# Shaping a nanobody against a bacterial ferredoxin domain

The starting design is a 118-residue nanobody set against a bacterial 2Fe-2S ferredoxin-type domain-containing protein. All structures and effects on binding here are a model's predictions, not measurements.

Target: MGGTNPYIQKAEVELPTKAYRVTFIFPDKSEREVIVQPDRIPYGHTGLPGSILDIAMGNGVELEHVCGGVCACSTCHVMVKKGLETCNEGTDDEFDQLDEAPVTTLQSRLGCQCVPNGSADVVVEIPAVNKNLVKEGH

Starting binder: QVQLQESGGGLVQAGGSLRLSCAASGYISSIYMMGWYRQAPGKEREFVAAITSKGKITYADSVKGRFTISRDNAKNTVYLQMNSLKPEDTAVYYCAARLRGEGAIIYWGQGTQVTVSS

Folding the sequences together gives this model.
């Protein structure tokens, strides 16, 4: 199962039961809209099934994930601008990784761990500074 | 449960300064991050600044160099010093907090009005 760290107590995740929209906002302010179909989840092997990272990779949206989507880095950091309340709870391990990100807001989640339940549309912003995290990790 | 109480808003002329305060109460031992957002009439609420429990600070580009966030741990209070204020800074300013283990919940204060006149 993608996005799983064996040392994390896995909480139950509520998956969507109907289609919903995820809008990705990129650093250049361009947008990409994806309609998430519940029967397509998981889109692949990267990130928790139905996570923002899973959706992005399955729909051709570029989102960095140096650790492969297993909550061991912060490069898949996103800000959930709308719909954060539909997402699963974060774990202490996710917050520890978010502390390693160069910039963090109160809307920050790791894209590999953040799973919307589909009860509302979601808007996700990809921060411009994610690329620099790997260079700082030397 | 965490409760947030803002203070310090008001009317100020362009170029002036204000200091906002946000006192946290309730179950404060788990606070991971506190910060400020603002919402101008007819606009979306936008990020201003945040400080984590480890002291990591983030600012929005529009306020860097003019605003300073700080924390008084003894009072569980976060401050936003706003200098060189512009009419564009006019908004309701909201204190916000996020607890560890509650990644889907942001606690909000009631908001305090800041008005910058030209």
């Amino acid at each position: 199962m993608g996005g799983t760290n064996p040392y994390i107590q896995k909480a139950e995740v509520e998956l969507p039961t109907k289609a919903y929209r995820v809008t990705f906002i990129f650093p250049d302010k361009s947008e990409r809209e994806v309609i998430v179909q519940p029967d397509r989840i998981p889109y692949g092997h990267t990130g928790l099934p139905g996570s923002i990272l899973d959706i992005a990779m399955g729909n051709g949206v570029e989102l960095e994930h140096v650790c492969g989507g297993v909550c061991a880095c912060s490069t898949c950091h996103v800000m959930v601008k709308k719909g954060l309340e539909t997402c699963n709870e974060g774990t202490d391990d996710e917050f520890d990784q978010l502390d390693e990100a160069p910039v963090t807001t109160l809307q920050s989640r790791l894209g590999c761990q953040c799973v919307p339940n589909g009860s509302a549309d979601v808007v996700v912003e990809i921060p411009a500074v994610n690329k620099n995290l790997v260079k700082e990790g030397h | 449960q965490v409760q947030l109480q803002e203070s310090g808003g008001g009317l100020v002329q362009a170029g002036g300064s204000l200091r906002l305060s946000c006192a946290a109460s309730g179950y404060i031992s788990s606070i991971y991050m506190m910060g400020w957002y603002r919402q101008a009439p007819g606009k979306e609420r936008e990020f201003v600044a945040a400080i984590t429990s480890k002291g990591k600070i983030t600012y929005a580009d529009s306020v860097k160099g003019r605003f300073t966030i700080s924390r008084d741990n003894a009072k569980n209070t976060v401050y936003l010093q706003m200098n060189s204020l512009k009419p564009e800074d006019t908004a309701v300013y909201y204190c916000a907090a996020r607890l560890r283990g509650e990644g889907a919940i942001i606690y909000w204060g009631q908001g305090t009005q800041v008005t910058v006149s030209s």

Numbering is sequential along each chain, rather than by an antibody scheme. The binder's CDR1 lies against target Phe95, Asp99 and residues 104–106. CDR2 meets target residues 98–104, while CDR3 reaches target Leu84, Phe95, Asp96 and Leu106. Framework Tyr37 and Phe47 rest on target Leu106 and Thr105, respectively.

Each step makes replacements in the template, the best design so far. Residues belong to the binder unless marked as the target's.

## Step 1

Problem: Will the target be bound less tightly after Thr58Ile, Arg100Ala and Gly101Asp?

Solution: Yes, far less tightly, by prediction. The model finds no reliable placement, and the template stays. Thr58 had hydrogen-bonded to the backbone of target Thr104, and Arg100 had paired with target Asp96. The new side chains can do neither, and Asp101 adds negative charge near an acidic surface. Any of these could contribute.

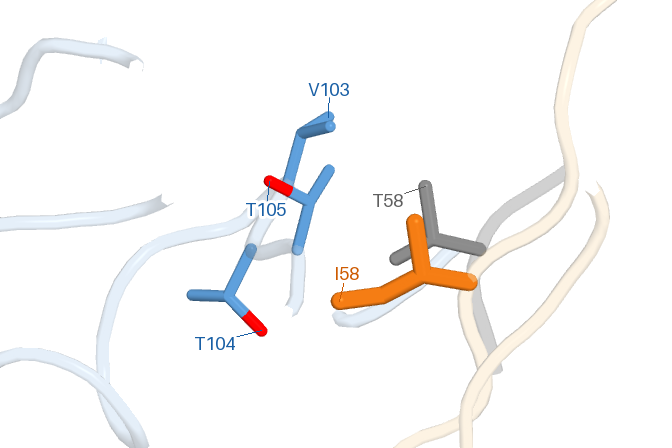
Thr58Ile near target Val103, Thr104 and Thr105, with the old side chain gray, the new one orange and the target blue. Dashes in these pictures mark polar contacts in a single prediction; some don't hold up in repeat predictions, and the text doesn't count them.

## Step 2

Problem: True or false: the variant with Tyr32Trp and Ala50Lys binds less tightly than the template.

Solution: True; predicted binding falls sharply, with no trustworthy pose. Tyr32 had touched target Phe95 and hydrogen-bonded to target Asp99, while Ala50 sat just off target Thr104 and Leu106. The larger side chains may crowd the interface. Neither is kept.

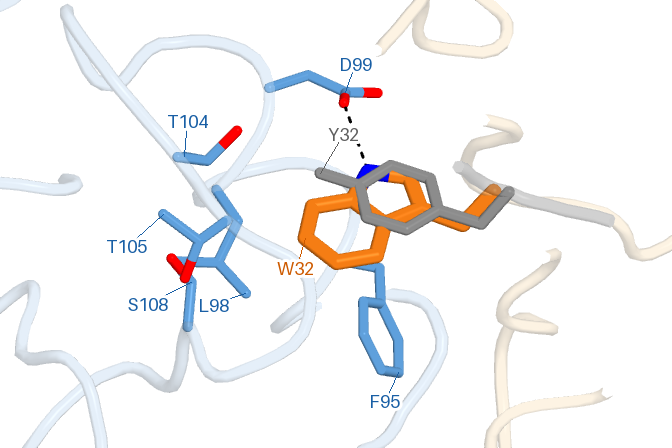
Tyr32Trp near target Phe95, Leu98 and Asp99.

## Step 3

Problem: Could Lys54Tyr, Lys56Gln and Ala104Phe weaken the interaction?

Solution: Yes, they are predicted to weaken it, so the template stands. In CDR3, Phe104 gains contact with target Gly90, Glu94, Phe95, Leu98 and Arg109. But CDR2 loses Lys54's salt bridge to target Asp99 and Lys56's hydrogen bonds to target Leu98, Ala101 and Thr104. Those losses may outweigh the new packing.

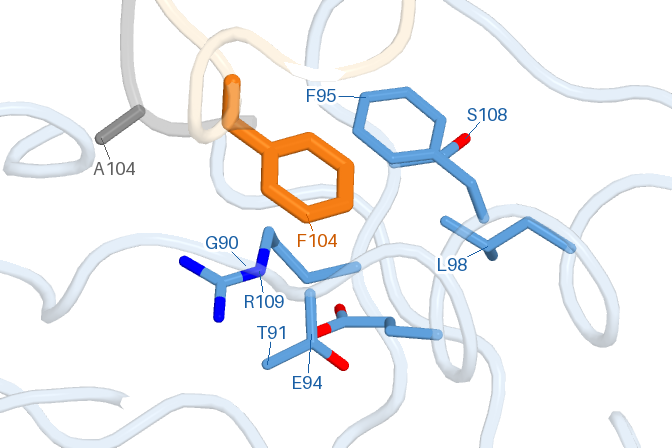
Ala104Phe near target Glu94, Phe95 and Arg109, with the old binder laid onto the new pose.

## Step 4

Problem: Does the variant with Tyr32Asp, Met33Leu and Ala104Leu bind more tightly or more loosely than the template?

Solution: More loosely, the model predicts, and it is dropped. Leu104 reaches target Leu84, Phe95 and Arg109, but Leu33 lacks methionine's contact with target Thr104. Asp32 trades a hydrogen bond to target Asp99 for a nearby like charge, a plausible source of repulsion.

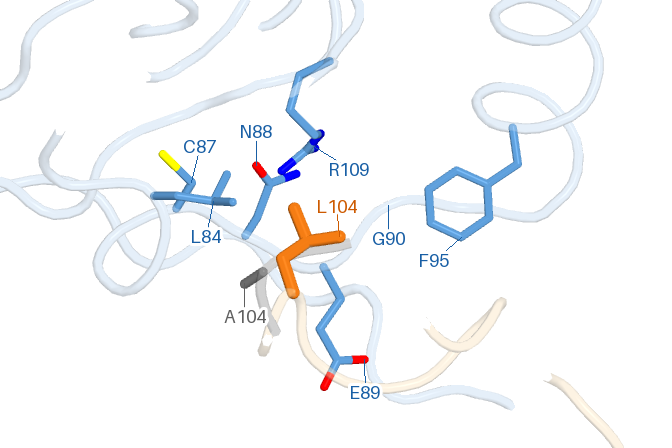
Ala104Leu near target Leu84, Phe95 and Arg109.

## Step 5

Problem: Will the target be bound less tightly after Met34Lys, Gly35Asn and Ala97Arg?

Solution: Yes, computed binding is much weaker, and the template remains. All three original residues only graze target Leu106. Asn35 now presses against it, but the binder shifts, losing Tyr32's hydrogen bond to target Asp99 and Glu44's salt bridge to target Lys82. Positions 34 and 97 usually face a nanobody's core, where charges may disturb the fold.

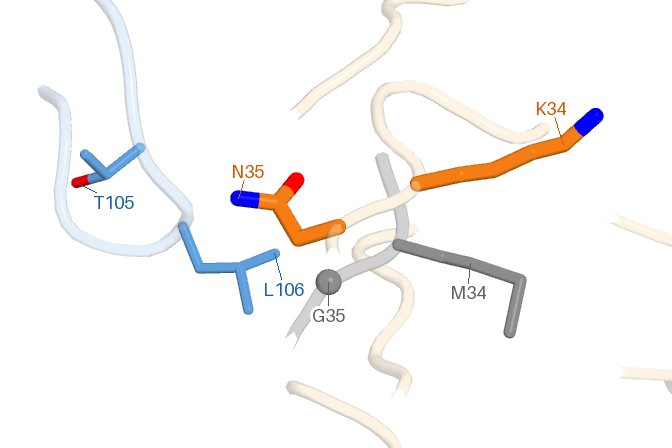
Gly35Asn and Met34Lys near target Thr105 and Leu106.

## Step 6

Problem: True or false: the variant with Tyr32Leu, Thr58Tyr and Gly103Phe binds less tightly than the template.

Solution: False; it is predicted to bind more tightly and becomes the template. Where Gly103 made little contact, Phe103 lies against target Gly90, Glu94, Phe95 and Arg109, and its backbone hydrogen-bonds to target Glu89. Leu32 keeps contact with target Phe95 but gives up target Asp99, whose backbone Tyr58 now bonds to. Lys54 switches its salt bridge to target Asp96. The ring at 103 plausibly helps by covering nonpolar surface, though its share is not isolated.

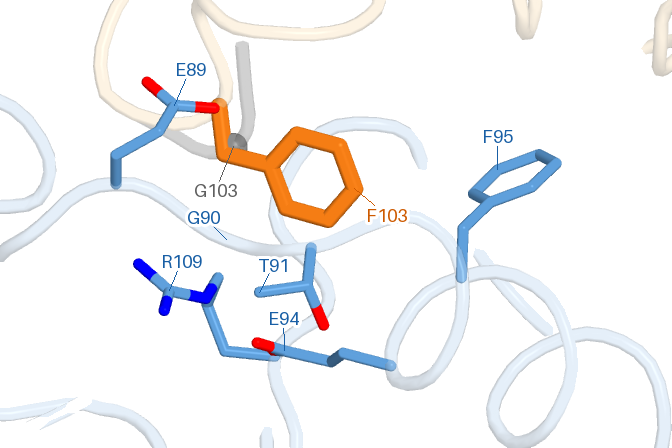
Gly103Phe near target Glu89, Gly90, Glu94, Phe95 and Arg109.

## Step 7

Problem: Could Tyr58Arg and Phe103Lys weaken the interaction?

Solution: Yes, the predicted weakening is large, and neither is kept. Arg58 hydrogen-bonds to target Asp99 and Thr104 but loses tyrosine's packing against target Pro102 and Val103. Lys103 leaves the patch around target Phe95 and merely skims nearby acidic residues. Positive charge appears to be a poor exchange for the lost packing.

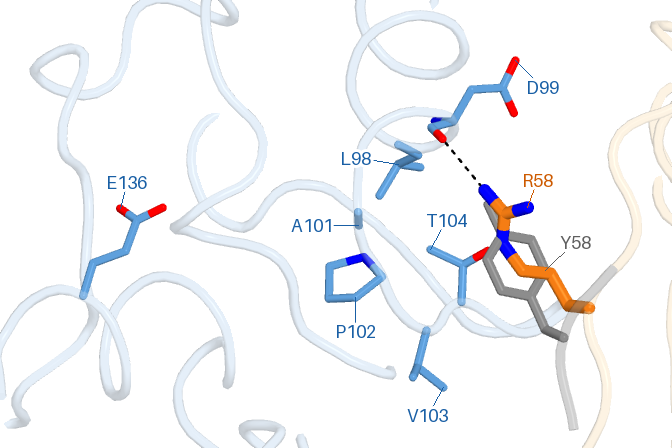
Tyr58Arg near target Asp99, Pro102, Val103 and Thr104.

## Step 8

Problem: Does the Tyr58Ser variant bind more tightly or more loosely than the template?

Solution: More tightly, by prediction, and Ser58 is carried forward. Like the original threonine, it touches target Val103 and hydrogen-bonds to the backbone of target Thr104. Thr52 gains a hydrogen bond to target Asp99, and Lys54 settles against target Phe95 and Asp99. This lone replacement suggests that a small hydroxyl side chain lets CDR2 seat better.

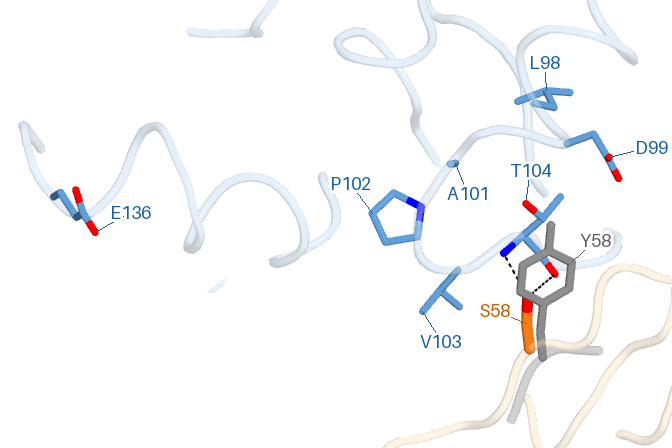
Tyr58Ser near target Asp99, Val103 and Thr104.

## Step 9

Problem: Will the target be bound less tightly after Thr52Ser and Phe103Leu?

Solution: No, about equally tightly in the model, so the template stays. Both positions lose contact with target Phe95. However, Ser52 keeps the hydrogen bond to target Asp99, and Leu103 still covers target Gly90, Glu94 and Arg109. An aromatic ring at 103 therefore seems dispensable.

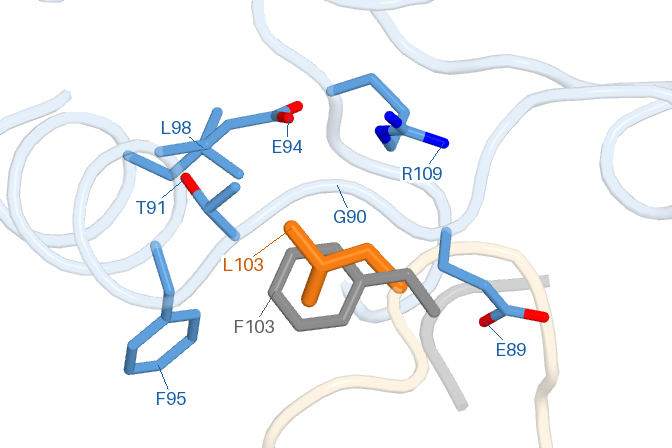
Phe103Leu near target Gly90, Glu94, Phe95 and Arg109.

## Step 10

Problem: True or false: the variant with Glu102Lys and Ala104Ser binds less tightly than the template.

Solution: False; predicted binding improves, and both replacements enter the template. Ser104 keeps alanine's contact with target Glu85 and backbone bond to target Glu89, and adds a side-chain hydrogen bond to that glutamate. Lys102 loses its own backbone bond to target Glu89 but removes a negative charge from an acidic neighborhood. Either change could explain the gain.

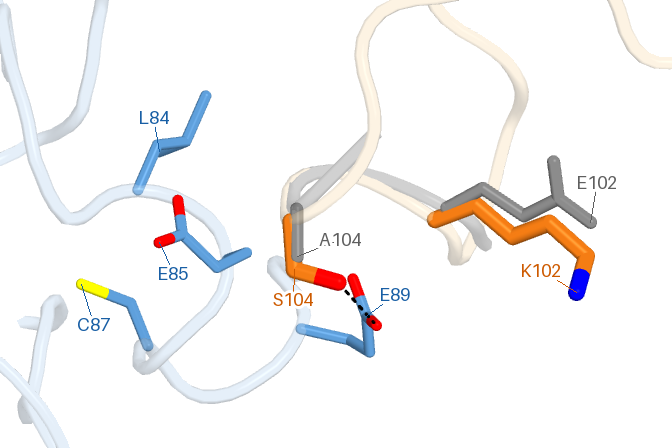
Ala104Ser and Glu102Lys near target Glu85 and Glu89.

## Step 11

Problem: Could Lys56His weaken the interaction?

Solution: Unlikely; computed binding stays similar, and Lys56 is retained. Histidine loses the hydrogen bonds to target Asp99 and Thor104's side chain, but still rests on target Asp99 and bonds to the backbone of target Ala101. Those remaining contacts may be enough, without a full positive charge.

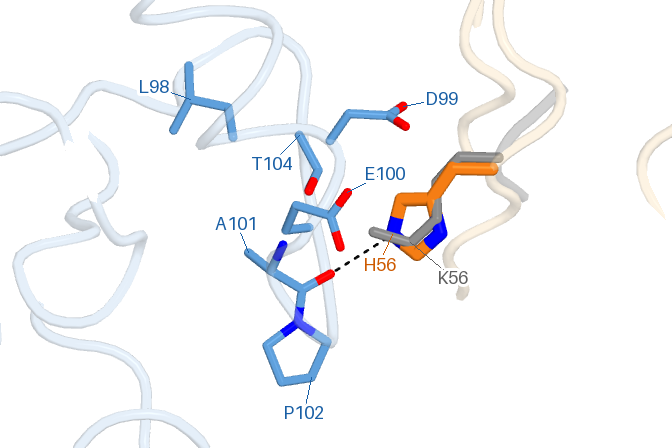
Lys56His near target Asp99, Ala101 and Thr104.

## Step 12

Problem: Does the variant with Arg100Leu, Phe103Glu and Ile106Thr bind more tightly or more loosely than the template?

Solution: Far more loosely, the model predicts, and it is set aside. Leu100 cannot keep arginine's salt bridge, which in this template goes to target Asp92. Glu103 brings a like charge close to target Glu89, and Thr106 loses most of isoleucine's contact with target Leu84 and Leu106. Both charge and packing probably suffer.

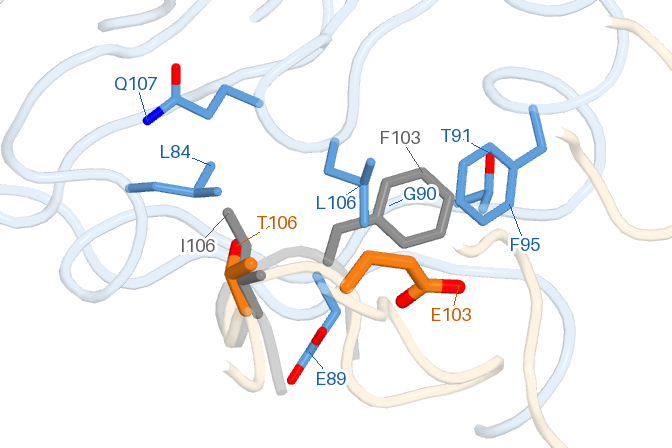
Phe103Glu and Ile106Thr near target Leu84, Glu89, Phe95 and Leu106.

## Step 13

Problem: Will the target be bound less tightly after Gly35Ser, Arg100Gly and Phe103Met?

Solution: Yes, the expected loss is large, and the template holds. Ser35 gains contact with target Leu106, but Gly100 forfeits the salt bridge to target Asp92. Met103 keeps only the backbone bond to target Glu89. Although nonpolar, it misses the patch phenylalanine covered, perhaps because glycine loosens the loop.

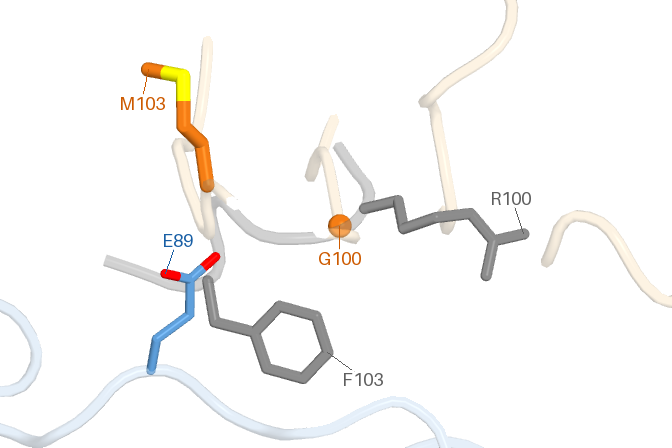
Phe103Met and Arg100Gly with target Glu89, the old binder laid onto the new pose.

## Step 14

Problem: True or false: the variant with Lys56Gly, Tyr59Thr and Ile106Leu binds less tightly than the template.

Solution: True, by prediction, so none is kept. Gly56 loses the hydrogen bonds to target Asp99, Ala101 and Thr104. Leu106 still meets the target's Leu106 but no longer its Leu84. Position 59 only brushes target Val103 either way, making the other replacements likelier causes.

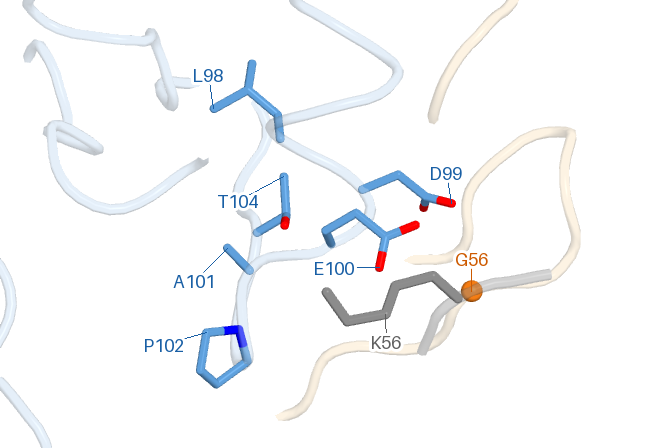
Lys56Gly near target Asp99, Ala101 and Thr104.

## Step 15

Problem: Could Met33Arg weaken the interaction?

Solution: Yes, it is predicted to, and Met33 stays. Methionine nestles among target Phe95, Thr104, Thr105 and Leu106. Arginine adds a salt bridge to target Asp99 and hydrogen bonds to both threonines, while Thr52 loses its hold on target Phe95 and Asp99. The new contacts do not explain the decline; displacing Thr52 or burying a charge might.

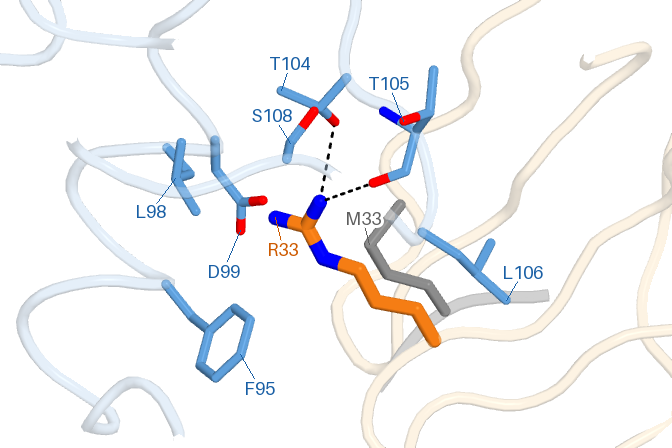
Met33Arg near target Phe95, Asp99, Thr104, Thr105 and Leu106.

## Step 16

Problem: Does the variant with Lys54Arg and Phe103Asp bind more tightly or more loosely than the template?

Solution: Much more loosely in the model, and the template is unchanged. Arg54 pairs with target Asp99 as well as Asp96, but Asp103 makes no lasting contact, and Ser104 loses its backbone bond to target Glu89. The acidic surface may repel this part of CDR3.

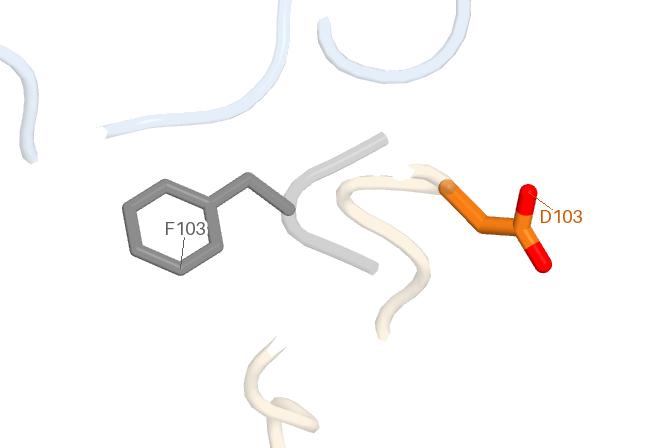
Phe103Asp, with the old binder laid onto the new pose and no target residue near enough to draw.

## Step 17

Problem: Will the target be bound less tightly after Gly35Ile and Arg100Tyr?

Solution: Yes, predicted binding is far weaker, with no dependable pose, and neither is kept. Tyrosine cannot reproduce Arg100's salt bridge to target Asp92, and isoleucine may not fit where Gly35 lay beside target Leu106. The two effects cannot be separated.

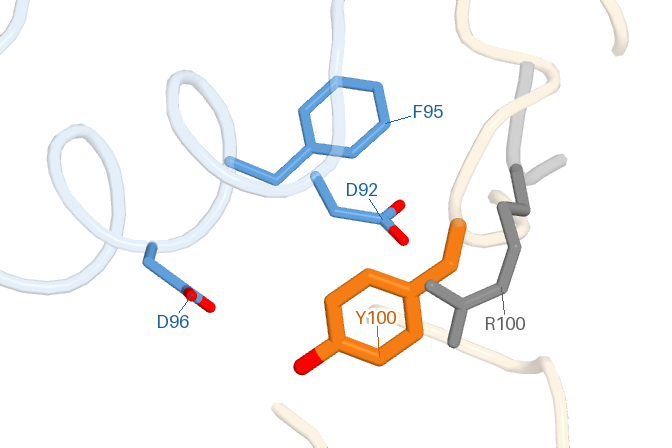
Arg100Tyr near target Asp92, Phe95 and Asp96.

## What this target wants

The best design comes from step 10 and carries Tyr32Leu, Thr58Ser, Glu102Lys, Gly103Phe and Ala104Ser. It is predicted to bind far better than the start, with a confidently modelled interface.

Final binder: QVQLQESGGGLVQAGGSLRLSCAASGYISSILMMGWYRQAPGKEREFVAAITSKGKISYADSVKGRFTISRDNAKNTVYLQMNSLKPEDTAVYYCAARLRGKFSIIYWGQGTQVTVSS

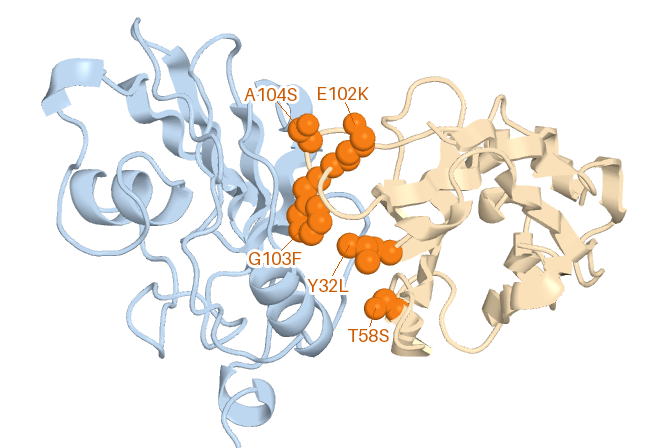
The final complex, target pale blue and binder pale orange, with side chains that differ from the start as orange spheres.

The predictions favor nonpolar cover over target Phe95 and Leu106. Leu32, Met33 and Phe103 surround the former, while Met33, Tyr37, Arg98 and Ile106 meet the latter. Leucine also appears workable at 103.

Around this center, they favor positive charges and hydrogen-bond donors. Lys54 pairs with target Asp96 and Arg100 with target Asp92, while lysine or histidine at 56 bonds to the target's backbone. Small hydroxyl side chains suit positions 52, 58 and 104, reaching target Asp99, Thr104 and Glu89, respectively.

They disfavor arginine at 33 and the bulky tyrosine at 58, each shown by a single replacement. Designs also fare worse with a charge at 103, an acid at 32, an enlarged Gly35 or a replaced Arg100, although those changes always come with others. Extra contacts seem to help only when they leave the neighboring ones well seated.